# A nanobody against an actinomycete 1,4-alpha-glucan branching enzyme

This site on the 1,4-alpha-glucan branching enzyme from Actinomycetes posed a mixed chemical problem. Much of it was loop, with exposed backbone beside hydrophobic side chains, while glutamates and arginines lay close together, so a charge that suited one neighbour could repel the next.

Target sequence: MVESSPRTVPTHVTRDHEVIRRWAEQRGARPATMPGSEYDGRLEVLRFDFPGYGGAVLRPVDWEEWFATFDERGLEFRYQDNRADGSRSNFNRLESPPDLR

Starting nanobody: QVQLQESGGGLVEAGGSLRLSCLGSGLTSSIIFMGWFRQAPGKEREFVASILIRRNKTNYADSVKGRFTISRDNAKNTVYLQMSSLKPEDTAVYYCAGVLLDQTEVWGQGTQVTVSS

Folding the sequences together gives this model.
């Protein structure tokens, strides 16, 4: 479900592993991937497994594996702390470099 | 709008072959993962095969190794699943899944494969 983003609610961007880990843990989210994502001991696909989330096939992974791909791909983590009504927001997006490589 | 569309499902006798296709359209960035998953009645959706486009790496579930082959059309965002030596336990709805460079996940609506004994 796409979260509505009111005009006054900020998003943040970070590459800091500890910020990302704490954000996820505060929401009960665990690092994950899709089965079949593996190559040479690494992961191609990064996911979060939130409590109560359904529909996706997810395989749990360690933060070390998750961040290895995050760093290798030069990803940035865009996230929101709270929705406009003050409740915790699960809005997040992994942003990748331009497809110029 | 990013979309995946499966085709090629149908009814086939045990021991037979079938080729599934998955066509991607409306893509806003490069696909890095294309995969096939399946769901049999009363069971959870399970992984079948994948191709990691940028790594040119394929992965298979143990239950289909040696019988199924995933491949792609180098000129298009189309992925195929060649299924051979089909068994009744391969009966399922087969779903195509794609993941884009920005980690966006896309699923098709599924195509039914029925293998009769």
């Amino acid at each position: 479900m796409v979260e509505s983003s009111p005009r006054t609610v900020p998003t943040h961007v970070t590459r800091d592993h500890e910020v990302i880990r704490r954000w996820a843990e505060q929401r009960g989210a665990r690092p994950a991937t899709m089965p079949g994502s593996e190559y040479d001991g690494r992961l191609e696909v990064l996911r979060f497994d939130f409590p109560g989330y359904g529909g996706a096939v997810l395989r749990p992974v360690d933060w070390e594996e998750w961040f290895a791909t995050f760093d290798e791909r030069g990803l940035e983590f865009r996230y929101q702390d709270n929705r406009a009504d003050g409740s915790r927001s699960n809005f997040n997006r992994l942003e990748s470099p331009p497809d110029l490589r | 709008q990013v979309q995946l569309q499966e085709s090629g499902g149908g009814l086939v006798e045990a021991g037979g072959s079938l080729r599934l296709s998955c066509l991607g359209s409306g893509l806003t960035s490069s696909i890095i993962f294309m995969g096939w998953f399946r769901q049999a009645p009363g069971k959870e959706r399970e992984f079948v095969a994948s191709i990691l486009i940028r790594r040119n790496k394929t992965n298979y579930a143990d239950s289909v190794k040696g019988r199924f082959t995933i491949s792609r059309d180098n000129a298009k965002n189309t992925v195929y699943l060649q299924m051979s030596s089909l068994k009744p336990e391969d009966t399922a709805v087969y779903y195509c899944a794609g993941v884009l460079l920005d980690q966006t996940e896309v699923w098709g609506q599924g195509t039914q494969v029925t293998v009769s004994s």

All structures and outcomes here came from computational prediction of the interface, with nothing measured. Residues are numbered sequentially along each chain, not by an antibody scheme. Every mutation was made in the binder, on the current lead, which was initially the starting nanobody.

## Leucine 52 to isoleucine, lysine 57 to histidine, leucine 101 to valine, glutamine 103 to methionine

In CDR2, Leu52 lay against target Ser37, Tyr39 and Glu44, and Lys57 against Tyr39. In CDR3, Leu101 touched target Asp99, while Gln103 hydrogen-bonded with target Leu46 and Arg47 and rested on Leu94.

Predicted binding was stronger, and this variant became the current lead. Ile52 and His57 kept their predecessors' partners, and Val101 only grazed target Leu75 and Ser96. Met103 traded hydrogen bonds for packing across target Val45, Leu46 and Leu94. A flexible nonpolar chain plausibly suited that patch, although no mutation was tested alone.

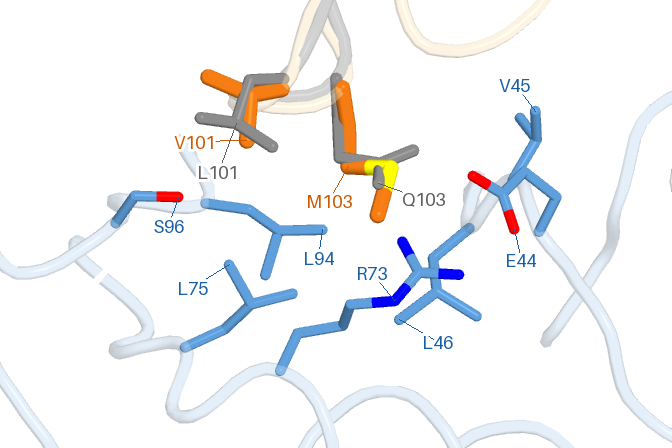
Glutamine 103 to methionine and leucine 101 to valine near target Val45, Leu46, Leu94 and Ser96, with old side chains gray, new ones orange and target residues blue. Here and below, any dashes link polar atoms that lie close in one sampled model; a bond that most other predictions lack is treated as absent in the text.

## Threonine 28 to valine, arginine 55 to tyrosine, asparagine 56 to glycine, histidine 57 to lysine

Thr28 and Asn56 had no stable partners. Arg55 and His57 both leaned on target Tyr39, and Arg55 formed a salt bridge with target Glu72.

The modelled interaction was essentially unchanged, so the current lead stayed. Tyr55 and Lys57 still met Tyr39, while Val28 and Gly56 made no lasting contact. The Glu72 bridge went, as did binder Arg54's bridge to target Glu44, suggesting that ring packing could offset some lost charge pairing.

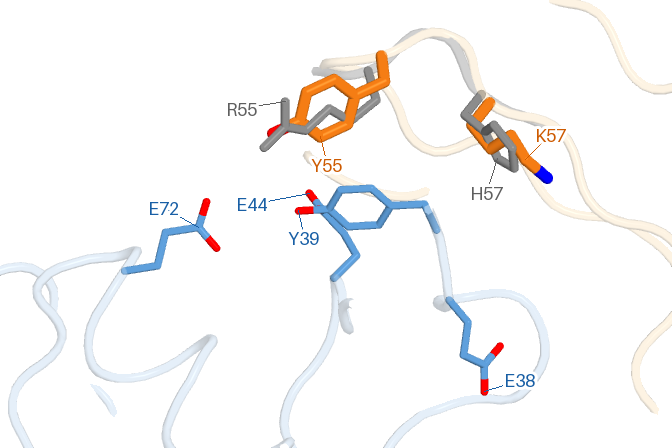
Arginine 55 to tyrosine and histidine 57 to lysine near target Tyr39, Glu44 and Glu72.

## Isoleucine 32 to phenylalanine, asparagine 59 to phenylalanine, glutamate 105 to aspartate

Ile32 in CDR1 touched target Glu44. Asn59 hydrogen-bonded to the target backbone at Gly36 and Glu38, and Glu105 met target Met34 and paired with Arg47.

The calculation strongly disfavored this variant. Phe32 added target Val45, but Phe59 could not supply the hydrogen bonds, and the shorter Asp105 kept its salt bridge while losing Met34. Leaving the loop's backbone without a polar partner probably contributed.

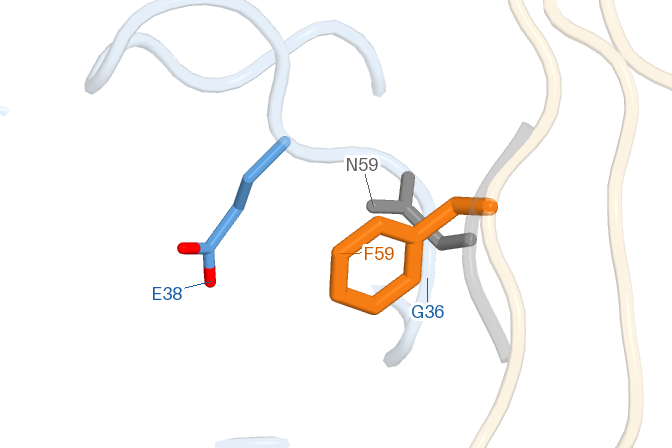
Asparagine 59 to phenylalanine beside target Gly36 and Glu38.

## Isoleucine 32 to lysine, arginine 54 to glutamine, methionine 103 to phenylalanine

Ile32 rested on target Glu44, Arg54 bridged to that glutamate and lay against Arg73, and Met103 covered the target's hydrophobic patch.

Predicted binding was much weaker. Lys32 brought positive charge near target Arg73, Gln54 had no steady partner, and Phe103 retained only target Leu94. Repulsion, a lost salt bridge and a rigid ring's poorer fit could each have contributed.

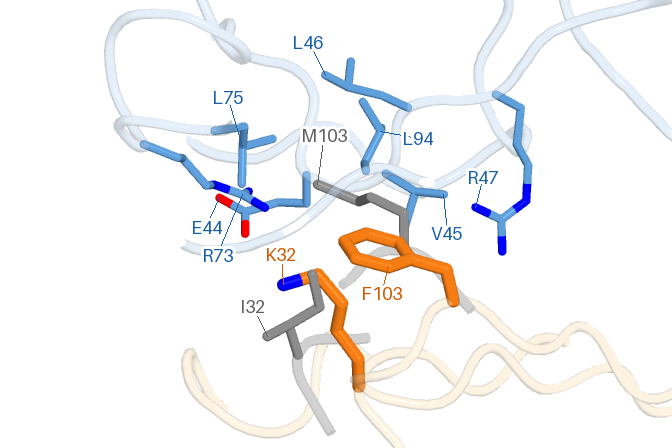
Methionine 103 to phenylalanine and isoleucine 32 to lysine near target Glu44, Val45, Arg73 and Leu94.

## Isoleucine 32 to arginine, phenylalanine 33 to histidine, serine 50 to tyrosine, aspartate 102 to glutamate

Ile32 touched target Glu44, and Phe33 spanned target Met34, Gly36, Ser37 and Val45. Ser50 hydrogen-bonded to the backbone of that glycine, while Asp102 skimmed target Leu94.

This variant was a poorer predicted binder. Arg32 found no partner, His33 kept only Val45, and Glu102 remained peripheral. Tyr50 lay on Gly36 and Ser37 without the hydrogen bond. The likely cost was a looser hold on the target's glycine loop.

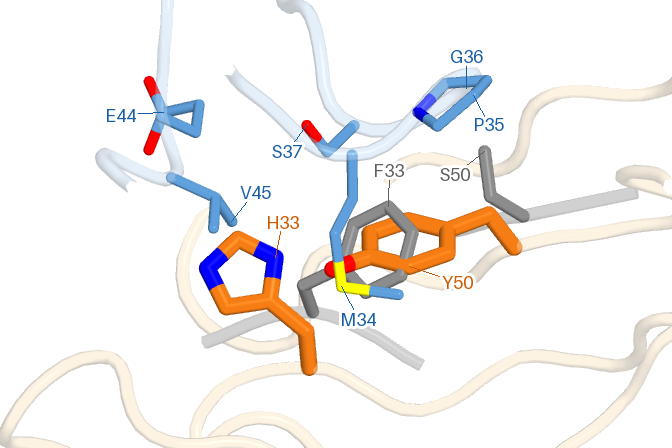
Phenylalanine 33 to histidine and serine 50 to tyrosine near target Met34, Gly36, Ser37 and Val45.

## Serine 50 to tryptophan, histidine 57 to tryptophan, valine 99 to proline, valine 101 to serine

Ser50 bonded to target Gly36, His57 met Tyr39, Val99 touched Val45, and Val101 brushed Leu75 and Ser96.

These mutations were expected to reduce affinity sharply. Trp50 made broad contact with the target loop, including a hydrogen bond to Pro35's backbone, and Trp57 kept Tyr39. However, Pro99 and Ser101 had no stable contacts, and the binder shifted. Binder Phe33, Ile52 and Asn59 each lost a loop contact, suggesting that the added bulk displaced its neighbours.

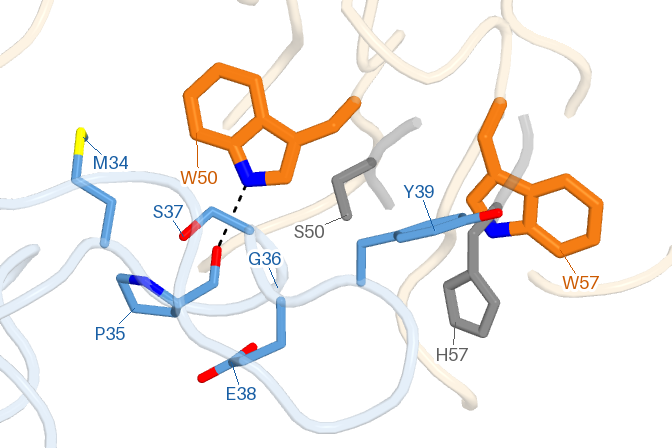
Serine 50 and histidine 57 to tryptophan along target Met34 through Tyr39.

## Arginine 54 to histidine, arginine 55 to glycine, aspartate 102 to threonine, methionine 103 to alanine

The arginines paired with target Glu44 and Glu72, respectively. Asp102 grazed target Leu94, and Met103 covered Val45, Leu46 and Leu94.

The modelled interaction became far weaker. His54 and Gly55 lost their hold, while Thr102 and Ala103 hardly reached the target. The smaller side chains apparently stripped contact from both CDR2 and CDR3.

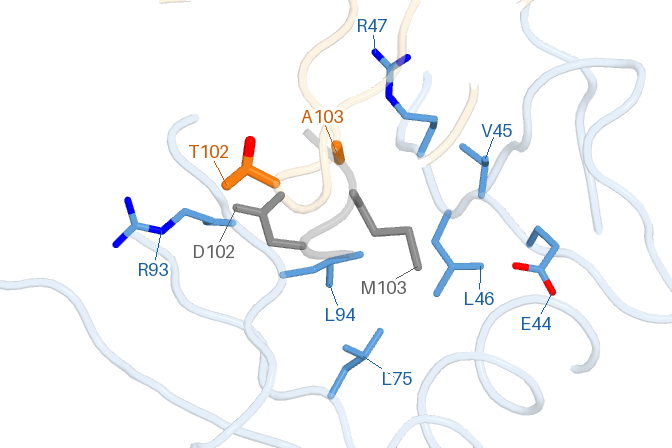
Methionine 103 to alanine and aspartate 102 to threonine near target Leu46, Arg47 and Leu94.

## Isoleucine 32 to valine, valine 101 to leucine, methionine 103 to isoleucine

Ile32 met target Glu44, Val101 lightly touched Leu75 and Ser96, and Met103 lay across the hydrophobic patch.

Predicted affinity fell steeply. Val32 scarcely reached Glu44, Leu101 stayed marginal, and Ile103 held only target Leu94. All three mutations preserved hydrophobicity, so length and branching probably mattered.

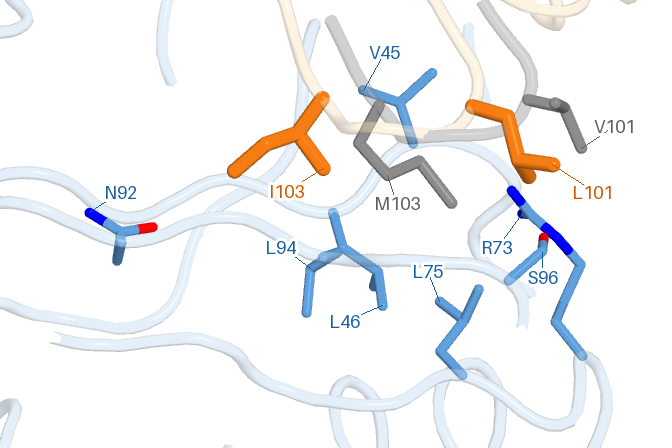
Methionine 103 to isoleucine and valine 101 to leucine near target Val45, Leu46, Leu75 and Leu94.

## Phenylalanine 33 to alanine, isoleucine 52 to glutamate, arginine 54 to leucine, asparagine 59 to methionine

Phe33, Ile52 and Asn59 together held the target loop from Met34 to Tyr39, and Arg54 paired with target Glu44.

The result was a far poorer predicted binder. No reliable pose emerged, so its contacts were unknown. Removing the ring and placing an acid near target Glu44 were both plausible causes.

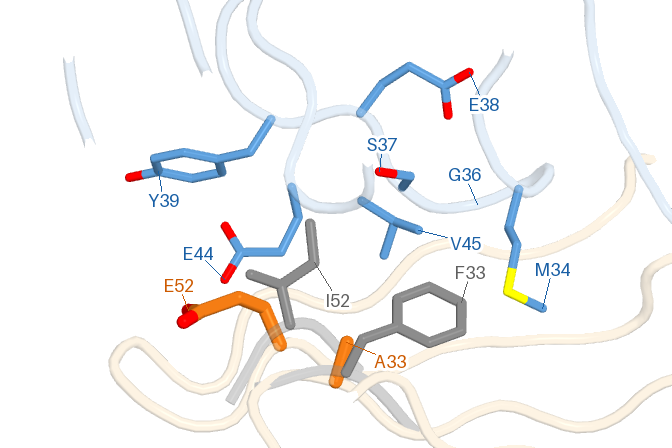
Isoleucine 52 to glutamate and phenylalanine 33 to alanine near target Met34, Ser37, Tyr39 and Glu44, with the variant laid onto the earlier design's pose.

## Phenylalanine 33 to arginine, isoleucine 52 to serine, valine 101 to alanine, aspartate 102 to leucine

Phe33 and Ile52 packed around target Ser37 and its neighbours, whereas Val101 and Asp102 made only glancing contacts.

This combination was heavily disfavored by the calculation, and the binder could not be placed with confidence. As in the preceding variant, both Phe33 and Ile52 were gone, hinting that their nonpolar surfaces helped seat it.

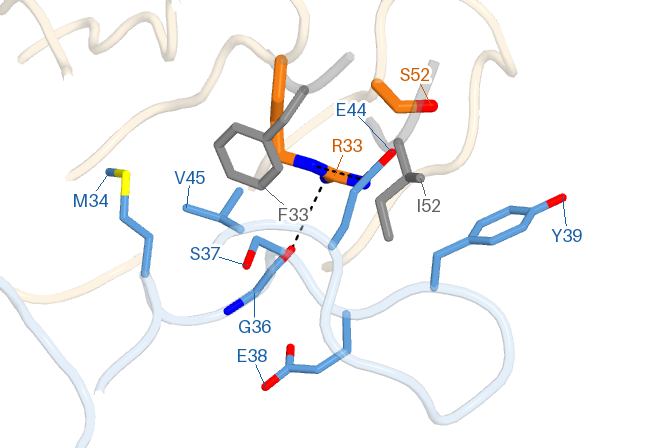
Phenylalanine 33 to arginine and isoleucine 52 to serine near target Met34, Ser37, Tyr39 and Val45.

## Isoleucine 32 to lysine, arginine 55 to leucine, valine 101 to glutamate, aspartate 102 to isoleucine

Ile32 touched target Glu44, and Arg55 engaged Tyr39 and Glu72. Val101 and Asp102 sat at the interface's edge.

Predicted binding weakened. Lys32 only brushed Glu44, and Glu101 and Ile102 skimmed target Leu94. Leu55 kept Tyr39, perhaps without compensating for the lost salt bridge as well as a ring could.

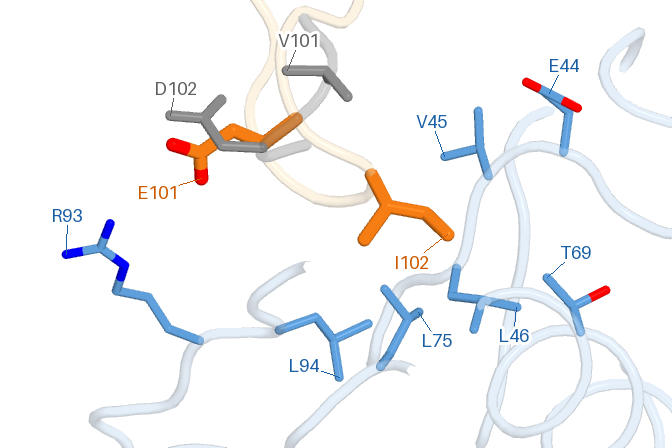
Aspartate 102 to isoleucine and valine 101 to glutamate near target Leu75 and Leu94, with the old binder laid onto the new pose.

## Arginine 54 to tyrosine, valine 101 to isoleucine, aspartate 102 to glutamate

Arg54 met target Glu44 and Arg73, while the two CDR3 residues touched the target only faintly.

The mutations were expected to reduce affinity. Tyr54 and Ile101 had no steady partners, and Glu102 remained marginal. Binder Arg55 switched from target Glu72 to Glu44, suggesting that it could not stand in for Arg54 without giving up its own partner.

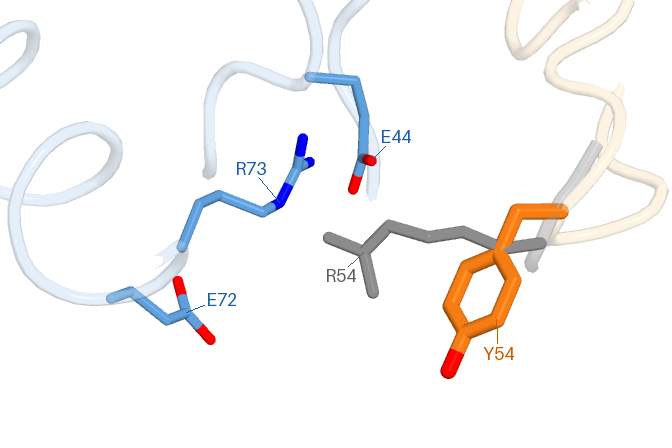
Arginine 54 to tyrosine near target Glu44, Glu72 and Arg73.

## Isoleucine 32 to tyrosine, isoleucine 52 to phenylalanine, arginine 54 to phenylalanine, methionine 103 to leucine

Ile32, Ile52 and Arg54 all contacted target Glu44, and Met103 spanned Val45, Leu46 and Leu94.

The modelled interaction weakened greatly. Tyr32 hydrogen-bonded to Glu44's backbone and Phe52 added target Glu38, but Phe54 made no stable contact and Leu103 kept only Leu94. The losses at 54 and 103 seemingly outweighed the gains.

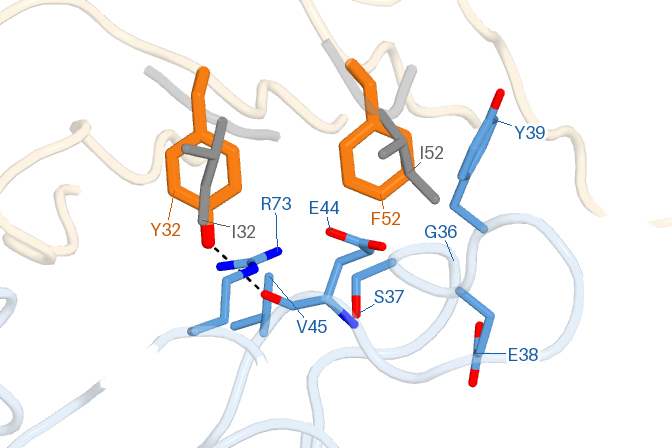
Isoleucine 52 to phenylalanine and isoleucine 32 to tyrosine near target Glu38, Tyr39 and Glu44.

## Phenylalanine 33 to leucine, arginine 54 to proline, asparagine 59 to serine

Phe33 covered target Met34, Gly36, Ser37 and Val45. Arg54 bridged to target Glu44, and Asn59 bonded to the target loop's backbone.

The calculation disfavored this variant. Leu33 retained only Ser37, Pro54 had no partner, and Ser59 just grazed Gly36. Each replacement probably lacked the reach of the original.

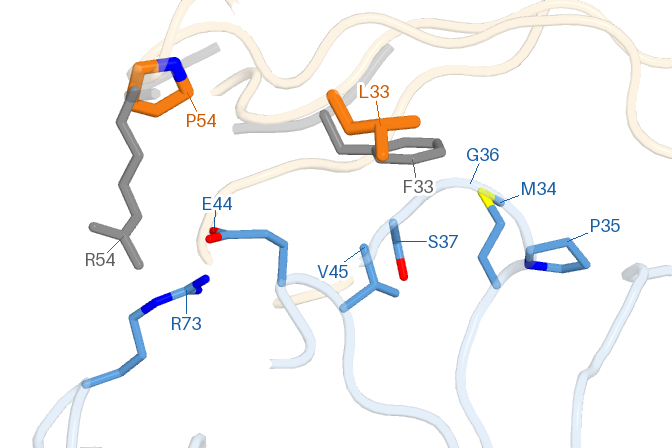
Phenylalanine 33 to leucine and arginine 54 to proline near target Met34, Ser37, Glu44 and Arg73.

## Isoleucine 52 to phenylalanine, arginine 55 to asparagine, aspartate 102 to histidine

Ile52 lay on target Ser37, Tyr39 and Glu44, Arg55 engaged Tyr39 and Glu72, and Asp102 brushed Leu94.

Predicted binding was far weaker. Phe52 added target Glu38, Asn55 hydrogen-bonded to Tyr39 without the salt bridge, and His102 stayed peripheral. In both Phe52 variants, binder Ser50 stopped packing against target Gly36, so the ring may have crowded the loop.

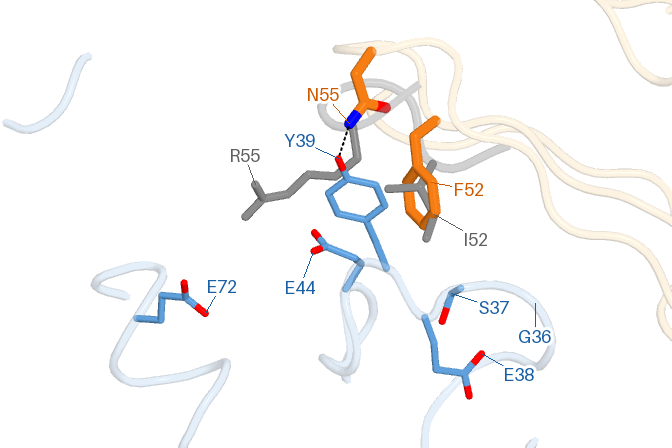
Isoleucine 52 to phenylalanine and arginine 55 to asparagine near target Glu38, Tyr39 and Glu72.

## Isoleucine 52 to glutamine, asparagine 59 to arginine, glutamate 105 to aspartate

Ile52 touched target Ser37, Tyr39 and Glu44, Asn59 bonded to the backbone of Gly36 and Glu38, and Glu105 met Met34 and Arg47.

A large drop in affinity was predicted. Gln52 hydrogen-bonded to Glu44, but binder Arg54 lost its bridge there, possibly through competition. Arg59 lacked the backbone hydrogen bonds, and Asp105 again kept Arg47 but not Met34.

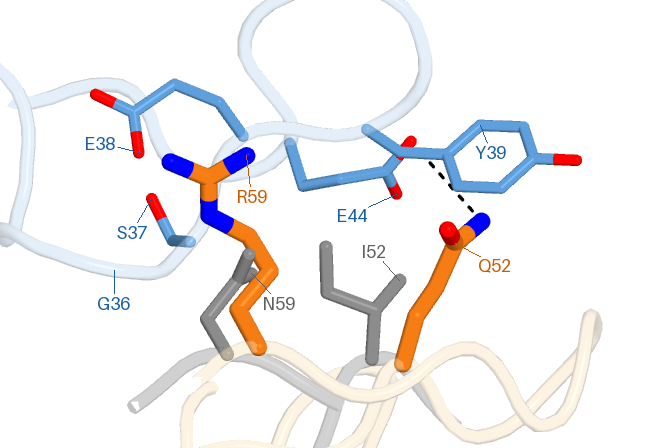
Isoleucine 52 to glutamine and asparagine 59 to arginine near target Gly36, Glu38 and Glu44.

## Arginine 55 to tyrosine, leucine 100 to aspartate, threonine 104 to glutamate

Arg55 engaged target Tyr39 and Glu72, while Leu100 and Thr104 had no stable partners.

These mutations were expected to enhance affinity, and the variant became the current lead. Tyr55 stayed on Tyr39, and binder Arg54 now bridged both target Glu44 and Glu72. Asp100 made no steady contact, and Glu104 only grazed target Arg93. Because Tyr55 had also appeared in a neutral variant, the added acids may have helped through attraction to target arginines, but their direct contacts did not explain the gain.

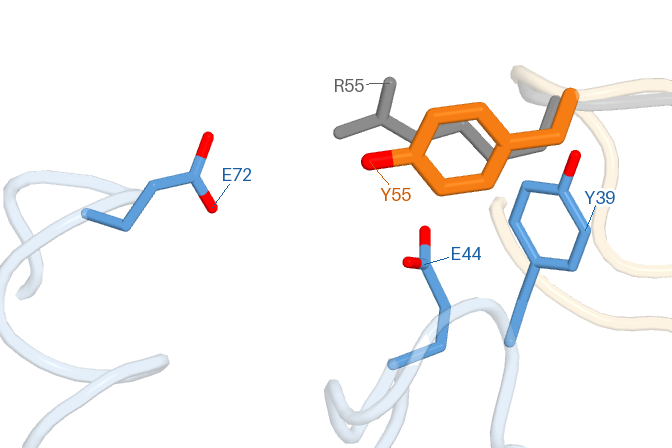
Arginine 55 to tyrosine near target Tyr39, Glu44 and Glu72.

## The resulting design and the site's preferences

That last variant was the best overall, a far better predicted binder than the start, with a confidently modelled interface. It carried Ile52, His57, Val101 and Met103 from the first variant, plus Tyr55, Asp100 and Glu104.

Final nanobody: QVQLQESGGGLVEAGGSLRLSCLGSGLTSSIIFMGWFRQAPGKEREFVASIIIRYNHTNYADSVKGRFTISRDNAKNTVYLQMSSLKPEDTAVYYCAGVDVDMEEVWGQGTQVTVSS

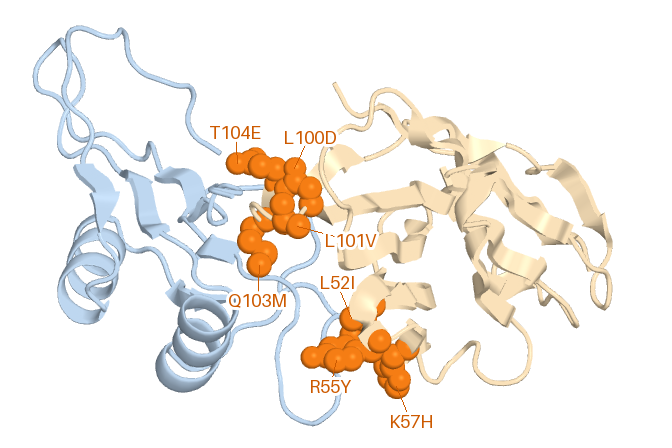
The whole final complex, with the target pale blue, the binder pale orange and side chains that differ from the start as orange spheres.

Since mutations always came in groups, preferences at single positions remained inferences. Along the target's Met34 to Tyr39 loop, the predictions favored an aromatic Phe33, an aliphatic Ile52, and compact Ser50 and Asn59 for backbone hydrogen bonds. Binder framework residues Phe37, Phe47 and Trp107, never varied, added packing there, and Tyr55 and His57 lay against target Tyr39.

Elsewhere they favored Arg54 for target Glu44 and Glu72, Glu105 for target Arg47, and the unbranched Met103 across target Val45, Leu46 and Leu94. In the final model, Ile32 rested on target Arg73, and Val101 and Asp102 hydrogen-bonded to target Ser96.

The predictions disfavored variants that put bulk at binder position 50, positive charge at 32, or branched, aromatic or tiny side chains at 103, as well as every variant that replaced Phe33, Ile52, Arg54 or Asn59.